The target is ribosome-binding factor A from the Bacteroidota/Chlorobiota group.

Target sequence: MSIRTERIAGEIMKALAAPLKRIAEELSAGFITVTEVRVSPDLQTARIYISVFGGRVTPTDVLAHIEEEEAGRLRAQVARSIQLRYAPQLRFYVDDSLDRAQRINALLDSVRPADEAEQGEGGATGEDDA

Starting antibody Fv, with its heavy (H:) and light (L:) chains each numbered sequentially: VH: DVQLQESGPSLVKPSQTLSLTCSVTGDSVTSNIWSWIRKFPGNRLEYMGYVLYDGDIYYNPSLKSRISITRDTSKNQYYLDLNSVTTEDTATYYCANLPLQYWGQGTLVTVSA VL: DIVLTQSPATLSVTPGNSVSLSCRASQSIDDMLHWYQQKSHESPRLLIKAASERMSGIPSRFSGSGSGTDFTLSINSVETEDFGMYFCQQVEKWPLTFGGGTKLEIK

Predicted complex (target, then binder):
């Protein structure tokens, strides 16, 4: 990704923060976070990766709502904030990496009190490698 | 509707500069992303470069020492200059927008002594 | 540069039959691939954007699929107006590159 597309990706991320917060509230979807924006070198497409957690609707349902009901408005808002005459087409994707990390932490917490004595056995005896 | 038309010489001698004009009607040259593409004998296509609506320019690295793309907003035109041509630059040259939905008719430029 | 390999180089078909054209990328390009048609003495025409998004005005017999490195353009029930050259183009990484083309001709 070129320096130009990285700058545009950052501006898109900033521009989407407020409208995605509004959408999360309207859907009772909890928290929607943009985790990555990738802009194609022809500047025609921006791939927006979102994480959704803590709400009553699934990430897939949020994505469907955005694409069906919000995409045109979000594109227009992005175009105005980044001063491009023709904004990239926005395509939204679910990034479940945060949710996976939270599920792993929840599993570790559910087992951790019973297994704290075993915690050190999985590692070497304390030698650090650089 | 948007229309694009290439103009320029059909014959250029080796070592000279190939200069082409794309005239845009139905849209402003500042309202889109405008490209130069060429098609060699044998049907190989090469994306030469483009200019953004804010004036930033991107060139194919294979051409970057020889290529120049410029525009004139008052004439609603953009231009291709390709320096130091050889017979390997013989091709049909197209102007087009991105994502290459609107194309000119193409102009054959032959590089020959 | 990302190399796109199209196959077959030439495809002969009787009108009414269906065909598939292949484009393979030298590295993953997600779905950032476009398909173009170029008939004799005409400029290229964009058919499919982003692997599967058919452009407005393109007949529904054209469809695109694939992601990563393997992509297909399908033409159901080929009509005589469909004969010509077909090119794929990747738009994932600069410089933008094209495949070598597939010639679709009457059998």
């Amino acid at each position: 990704m070129s320096i130009r597309t990285e700058r545009i990706a950052g501006e898109i991320m900033k521009a989407l923060a407020a409208p995605l917060k509004r959408i999360a509230e309207e859907l009772s979807a909890g928290f929607i976070t943009v985790t990555e924006v990738r802009v194609s070198p022809d500047l025609q497409t921006a791939r927006i990766y979102i994480s959704v957690f803590g709400g009553r609707v699934t990430p897939t349902d949020v994505l469907a709502h955005i694409e069906e009901e919000e995409a045109g408005r979000l594109r227009a808002q992005v175009a105005r904030s980044i001063q491009l005459r023709y904004a990239p087409q926005l395509r939204f994707y679910v990034d479940d990496s945060l949710d996976r990390a939270q599920r792993i932490n929840a599993l570790l917490d559910s087992v951790r009190p019973a297994d704290e004595a075993e915690q050190g056995e999985g590692g070497a005896t304390g030698e650090d490698d650089a | 509707d948007v229309q694009l038309q290439e103009s320029g010489p059909s014959l250029v001698k080796p070592s000279q500069t190939l200069s082409l004009t794309c005239s845009v009607t139905g849209d402003s040259v500042t309202s889109n992303i405008w490209s130069w593409i060429r098609k060699f004998p044998g049907n190989r296509l090469e994306y030469m470069g483009y200019v953004l609506y804010d004036g930033d320019i991107y060139y194919n690295p294979s051409l970057k020492s020889r290529i120049s793309i410029t525009r004139d907003t008052s004439k609603n035109q953009y231009y291709l200059d390709l320096n130091s041509v050889t017979t390997e630059d013989t091709a049909t040259y197209y102007c087009a927008n991105l994502p290459l939905q609107y194309w000119g008719q193409g102009t054959l430029v032959t590089v020959s002594a | 540069d990302i190399v796109l390999t199209q196959s077959p180089a030439t495809l002969s078909v009787t009108p009414g039959n269906s065909v598939s054209l292949s484009c393979r990328a030298s590295q993953s390009i997600d779905d950032m691939l476009h398909w173009y048609q170029q008939k004799s003495h005409e400029s290229p025409r964009l058919l499919i954007k982003a692997a599967s998004e058919r452009m407005s005005g393109i007949p529904s017999r054209f469809s695109g699929s694939g992601s990563g490195t393997d992509f297909t353009l399908s033409i159901n029930s080929v009509e005589t107006e469909d004969f010509g050259m077909y090119f794929c183009q990747q738009v994932e990484k600069w410089p933008l590159t094209f495949g070598g083309g597939t010639k679709l001709e009457i059998k």

All structures and binding effects here are computed predictions, and experiments might show something different.

## Trial 1: L:E92Q

The first replacement puts glutamine at L:E92, a CDR-L3 glutamate that forms salt bridges with target R38 and R47. With L:E92Q in place, predicted binding is weaker than for the starting design, which remains the incumbent.

The variant cannot be placed on the target with confidence. Glutamine keeps the shape of glutamate but lacks its charge, so charge is probably what these arginines require.

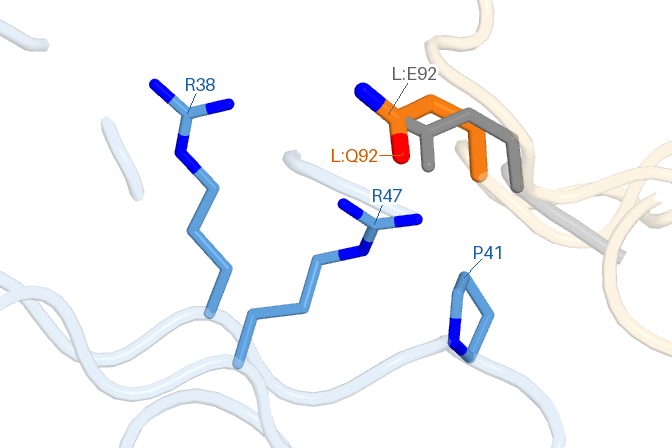
L:E92Q near target R38, P41 and R47, with the old side chain gray, the new one orange and target residues blue. Dashes in these pictures mark polar contacts in a single prediction; the text counts only contacts that most of the models share.

## Trial 2: H:L52Y

H:L52, in CDR-H2, rests against target L43 and is replaced by tyrosine. The prediction for H:L52Y is that binding goes down, and the leucine stays.

No reliable binding geometry emerges. A rigid aromatic ring may be too bulky for a space that suits leucine.

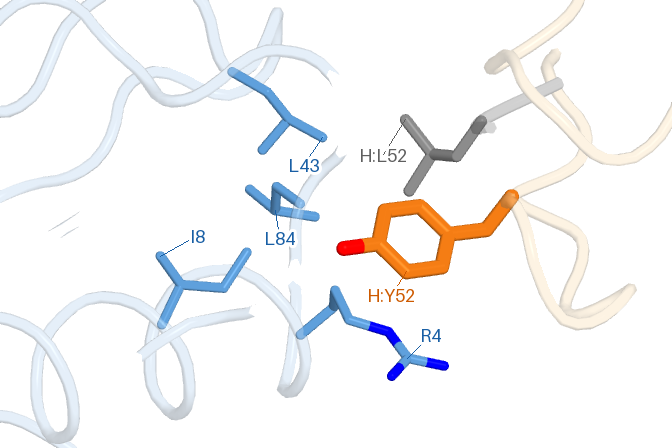
H:L52Y with target R4, I8, L43 and L84.

## Trial 3: H:N32G

This replacement removes the side chain of H:N32, which lies against target Y86 from CDR-H1. With H:N32G, the binder is expected to bind about as well as before, and the incumbent stands.

Glycine makes no lasting contact, and H:Y58 also loses its packing against target R4. Neither contact seems essential at this stage.

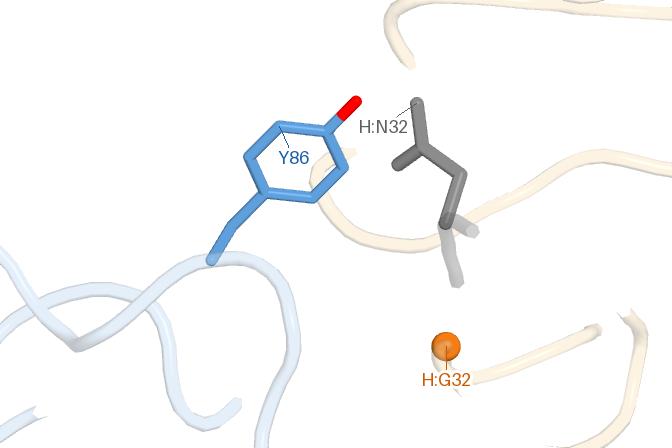
H:N32G beside target Y86.

## Trial 4: H:Y53M and H:L98H

H:Y53, in CDR-H2, packs against target L84 and R85 and hydrogen-bonds to the backbone of Y86. H:L98, in CDR-H3, sits against target D42. With methionine and histidine in their respective places, the modelled binder appears to underperform the incumbent, and neither is kept.

Its position on the target is uncertain. Methionine lacks the tyrosine ring and hydroxyl, while histidine brings polarity to a packing position. Either could be responsible.

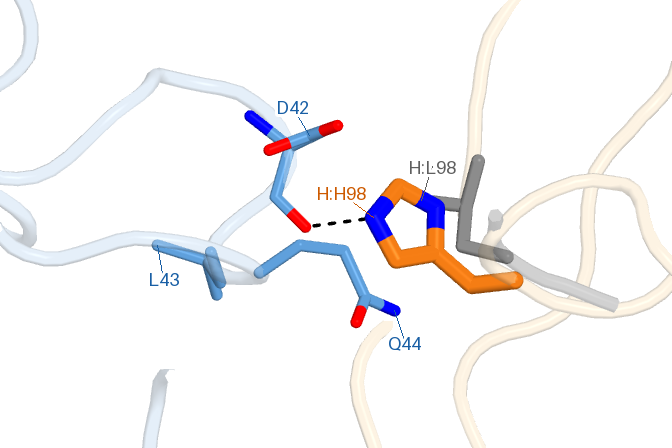
H:L98H with target D42, L43 and Q44.

## Trial 5: L:D30R

L:D30, in CDR-L1, pairs with target R38 and R47, and arginine reverses its charge. With L:D30R in place, computed binding is weaker than for the incumbent, so the aspartate stays.

The complex has no dependable arrangement. Repulsion between arginines is the likely cause, consistent with the cost of neutralizing L:E92 at the same patch.

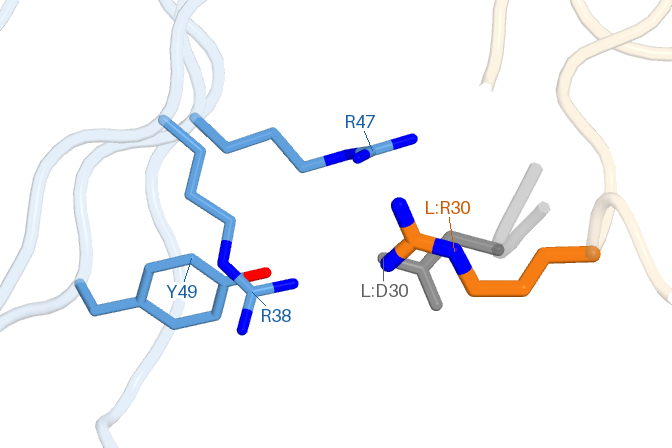
L:D30R near target R38, R47 and Y49.

## Trial 6: H:I33E

H:I33, in CDR-H1, only grazes target loop residues D42, L43 and Q44. For H:I33E, the forecast is that binding goes up, and this variant becomes the incumbent.

The glutamate packs against target L43, presumably through the hydrocarbon part of its side chain. It forms no salt bridge, and the contacts do not fully explain the gain.

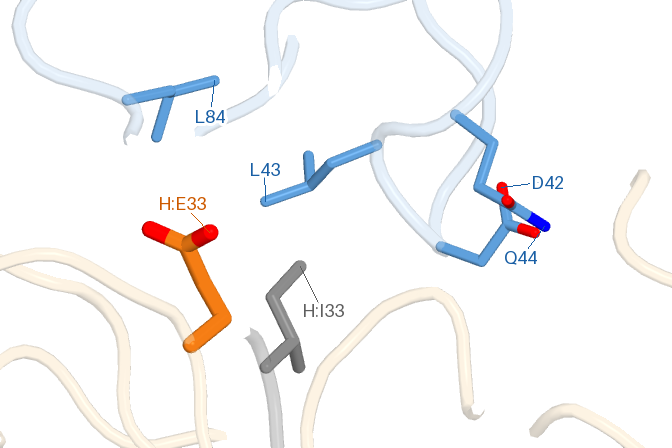
H:I33E with target D42, L43, Q44 and L84.

## Trial 7: H:Y50Q and H:D56G

Both replacements fall in CDR-H2, where H:Y50 hydrogen-bonds to the backbone of target P41 and H:D56 forms a salt bridge with R4 in a target helix. With glutamine at the first position and glycine at the second, predicted binding ends up about where it was. The incumbent is unchanged.

H:Q50 preserves the backbone hydrogen bond, while H:G56 has no stable contact. The salt bridge looks dispensable, although the two replacements could be offsetting each other.

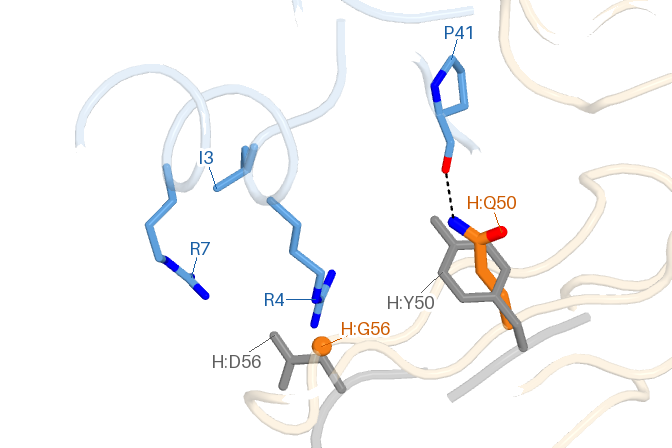
H:Y50Q and H:D56G with target I3, R4, R7 and P41.

## Trial 8: H:S31I and L:K49W

H:S31, in CDR-H1, brushes target R85, and the framework residue L:K49 hydrogen-bonds to Q89 on a target strand. With isoleucine and tryptophan in their places, the binder is predicted to fall far short of the incumbent. Both replacements are dropped.

No trustworthy pose is found. Each puts a larger, hydrophobic side chain beside a polar target residue, and the blame cannot be divided between them.

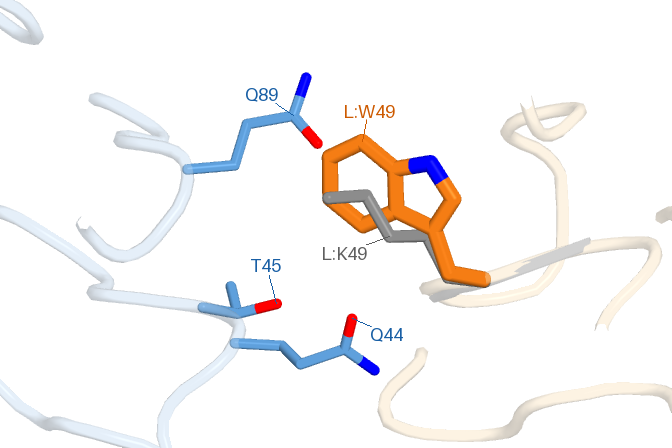
L:K49W laid onto the incumbent's pose, with target Q44, T45 and Q89.

## Trial 9: L:K93D

L:K93, in CDR-L3, has only marginal contact with target P41. With L:K93D in place, modelled binding is about the same as for the incumbent, which is retained.

The aspartate is just as peripheral. Although it follows L:E92 in the sequence, it finds no arginine partner, which suggests that added negative charge needs precise placement to help.

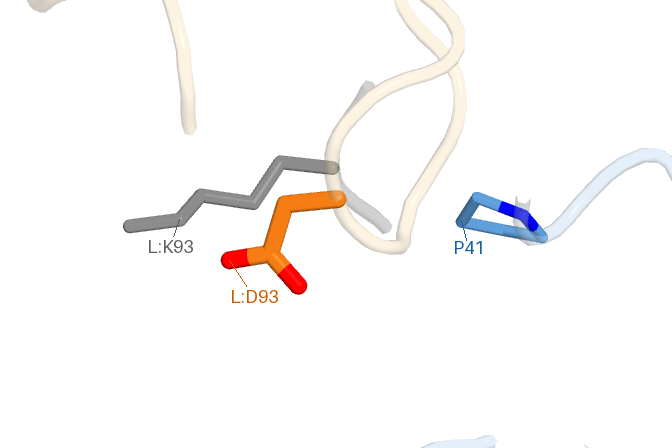
L:K93D beside target P41.

## Trial 10: H:L52Y on the H:I33E background

H:L52 now packs against target R4, and tyrosine is tried again in this setting. The computed call is that binding is down, and the leucine is retained.

Once more the variant has no well-defined placement. The same result in both settings strengthens the inference that the ring fits poorly here.

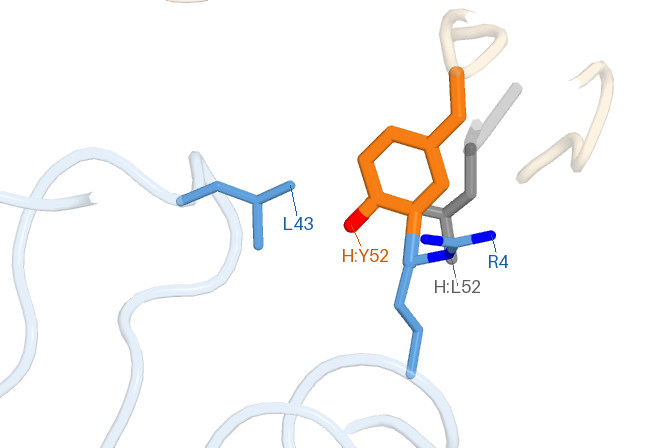
H:L52Y with target R4 and L43.

## Trial 11: H:Y53A and H:N97H

In the incumbent, H:Y53 hydrogen-bonds to target R4 and packs against Q83 and L84, while H:N97 in CDR-H3 lightly touches target Y86. As for the pair H:Y53A and H:N97H, the binder is expected to bind far worse, and neither goes forward.

The binding geometry is unresolved. Alanine removes a ring that spans separate target segments, a plausible cause since trial 4 also loses this tyrosine. Neither trial isolates it, however, and histidine may contribute.

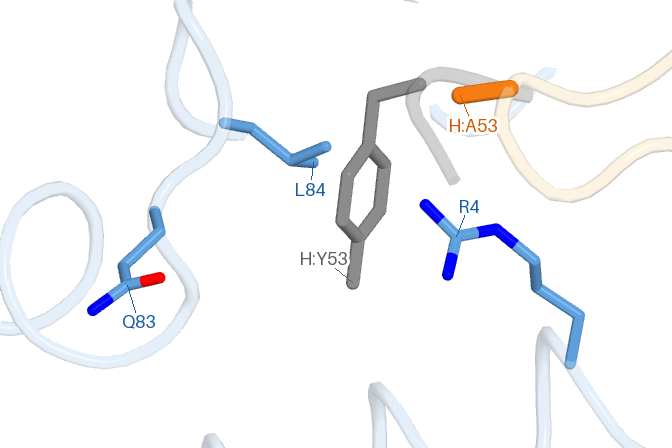
H:Y53A with target R4, Q83 and L84.

## Trial 12: H:D56L

H:D56, the aspartate paired with target R4, is now replaced on its own by leucine. With H:D56L in place, the binder appears to match the incumbent in predicted affinity and does not displace it.

Leucine just reaches target R7. H:D54 also loses its salt bridge to R4, while H:L98 gains packing against target L43. As in trial 7, an acid at this position seems optional, though the new packing may hide a cost.

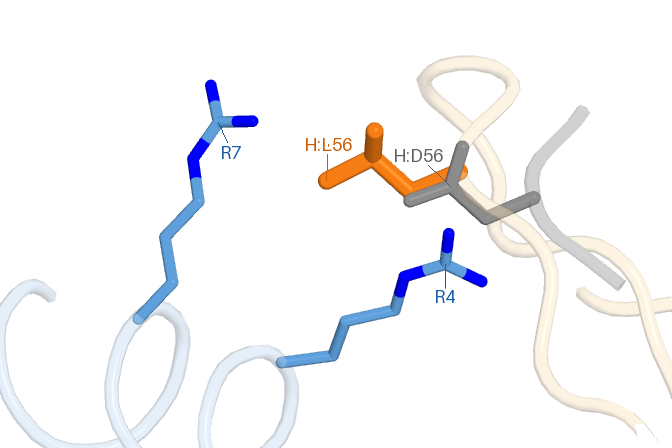
H:D56L with target R4 and R7.

## Trial 13: H:Y102N

H:Y102, at the end of CDR-H3, makes glancing contact with target Y86. With H:Y102N in place, expected binding is level with that of the incumbent, and the replacement is set aside.

Asparagine has no persistent contact, and L:M32 stops packing against target R47. The tyrosine ring apparently contributes little.

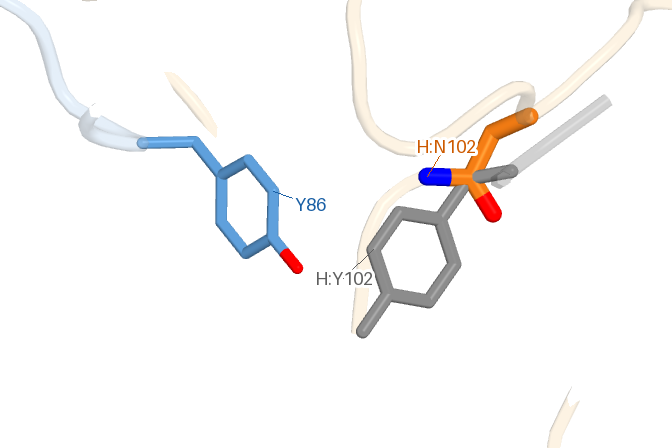
H:Y102N near target Y86.

## Trial 14: H:Y58E and H:Y102M

H:Y58, in CDR-H2, lies against target S2 and R4, while H:Y102 still skims target Y86. For H:Y58E together with H:Y102M, predicted binding is sharply up. Both replacements enter the new incumbent.

H:E58 keeps the packing against R4 and adds a salt bridge to it and a hydrogen bond to S2. The backbone of H:I57 also bonds to R4, and H:E33 gains packing against target L84 and a hydrogen bond to the R85 backbone. In exchange, H:Y50 loses its bond to target P41 and H:D54 its bridge to R4.

Glutamate can lie along an arginine while pairing with its charge, and H:M102 makes no steady contact. H:Y58E is therefore the likelier source of the gain, but it is never tested alone.

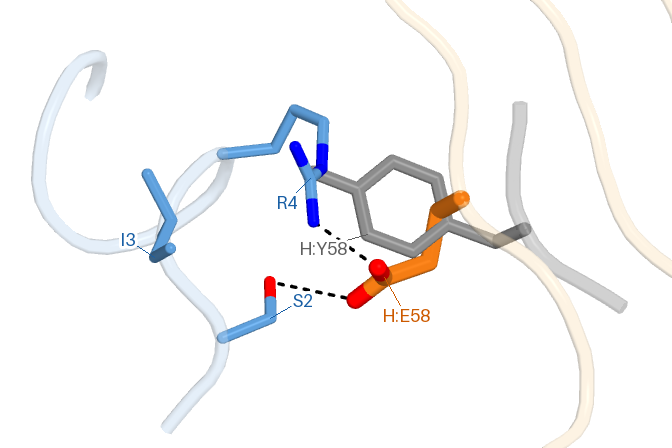
H:Y58E with target S2, I3 and R4.

## Trial 15: L:V91T

L:V91, in CDR-L3, packs against target D42, and threonine exchanges one of its methyl groups for a hydroxyl. With L:V91T, the modelled binder ends up binding far worse, so the valine stays.

Threonine only skirts target S40, P41 and D42. The salt bridges from H:E58 to target R4 and from H:D54 to R7 disappear, as does the H:I57 backbone bond. H:Y50, H:L52 and L:K49 regain contacts with target P41, L43 and Q89 respectively, evidently without making up the loss. Nonpolar packing here may help hold the whole interface in register.

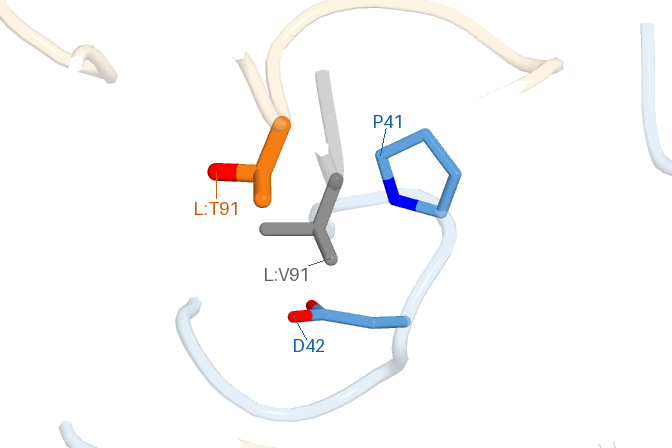
L:V91T with target P41 and D42.

## Trial 16: H:L98I

H:L98 packs against target D42 and L43, and isoleucine moves its branch point closer to the backbone. With H:L98I in place, the binder is predicted to outbind the incumbent and takes its place.

Isoleucine keeps the same partners. Neighboring H:N97 gains a hydrogen bond to target Y86, while L:M32 loses its packing against target R47. The altered branching may adjust CDR-H3 enough to favor the new bond.

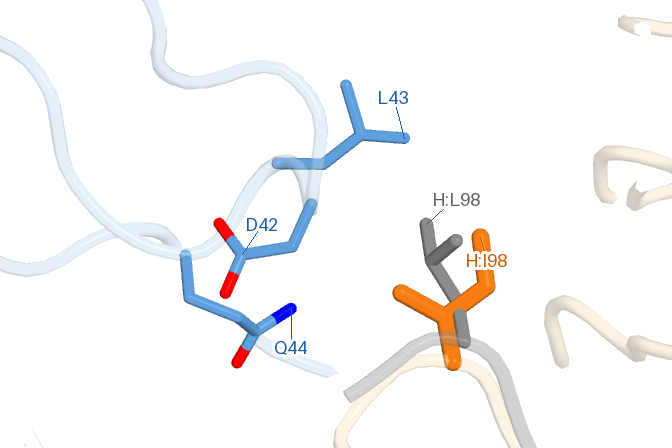
H:L98I with target D42, L43 and Q44.

## What the target wants

The best design overall carries H:I33E, H:Y58E, H:L98I and H:Y102M. Its interface is modelled with confidence, and its predicted binding is far stronger than at the start.

Final sequence: VH: DVQLQESGPSLVKPSQTLSLTCSVTGDSVTSNEWSWIRKFPGNRLEYMGYVLYDGDIEYNPSLKSRISITRDTSKNQYYLDLNSVTTEDTATYYCANIPLQMWGQGTLVTVSA VL: DIVLTQSPATLSVTPGNSVSLSCRASQSIDDMLHWYQQKSHESPRLLIKAASERMSGIPSRFSGSGSGTDFTLSINSVETEDFGMYFCQQVEKWPLTFGGGTKLEIK

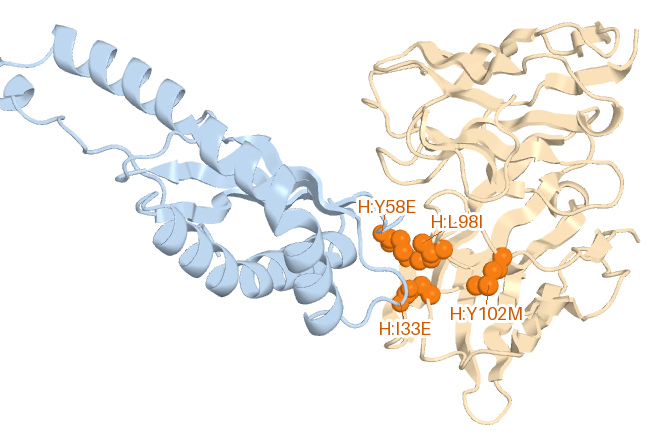
The final complex, with the target pale blue, the binder pale orange and side chains that differ from the start as orange spheres.

The predictions favor acids that meet the target's arginines directly. L:D30 and L:E92 pair with target R47, and H:E58 engages target R4 and S2. L:D31, H:D54 and H:D27 bridge to target R91, R7 and R85 respectively, though none is varied. The acid at H:D56 appears optional in the earlier designs where it is tested.

Along the target loop from P41 to Q44, the predictions favor branched, nonpolar packing, with valine at L:91 and isoleucine at H:98. At the loop from Q83 to Y86, they favor glutamate at H:33 and, less certainly, the ring of H:Y53 and the hydrogen bond from H:N97.

They argue against removing or reversing the negative charge facing target R47, putting tyrosine at H:52, or adding a hydroxyl at L:91. Bulky hydrophobic residues at H:31 and L:49 are also disfavored, at least in combination.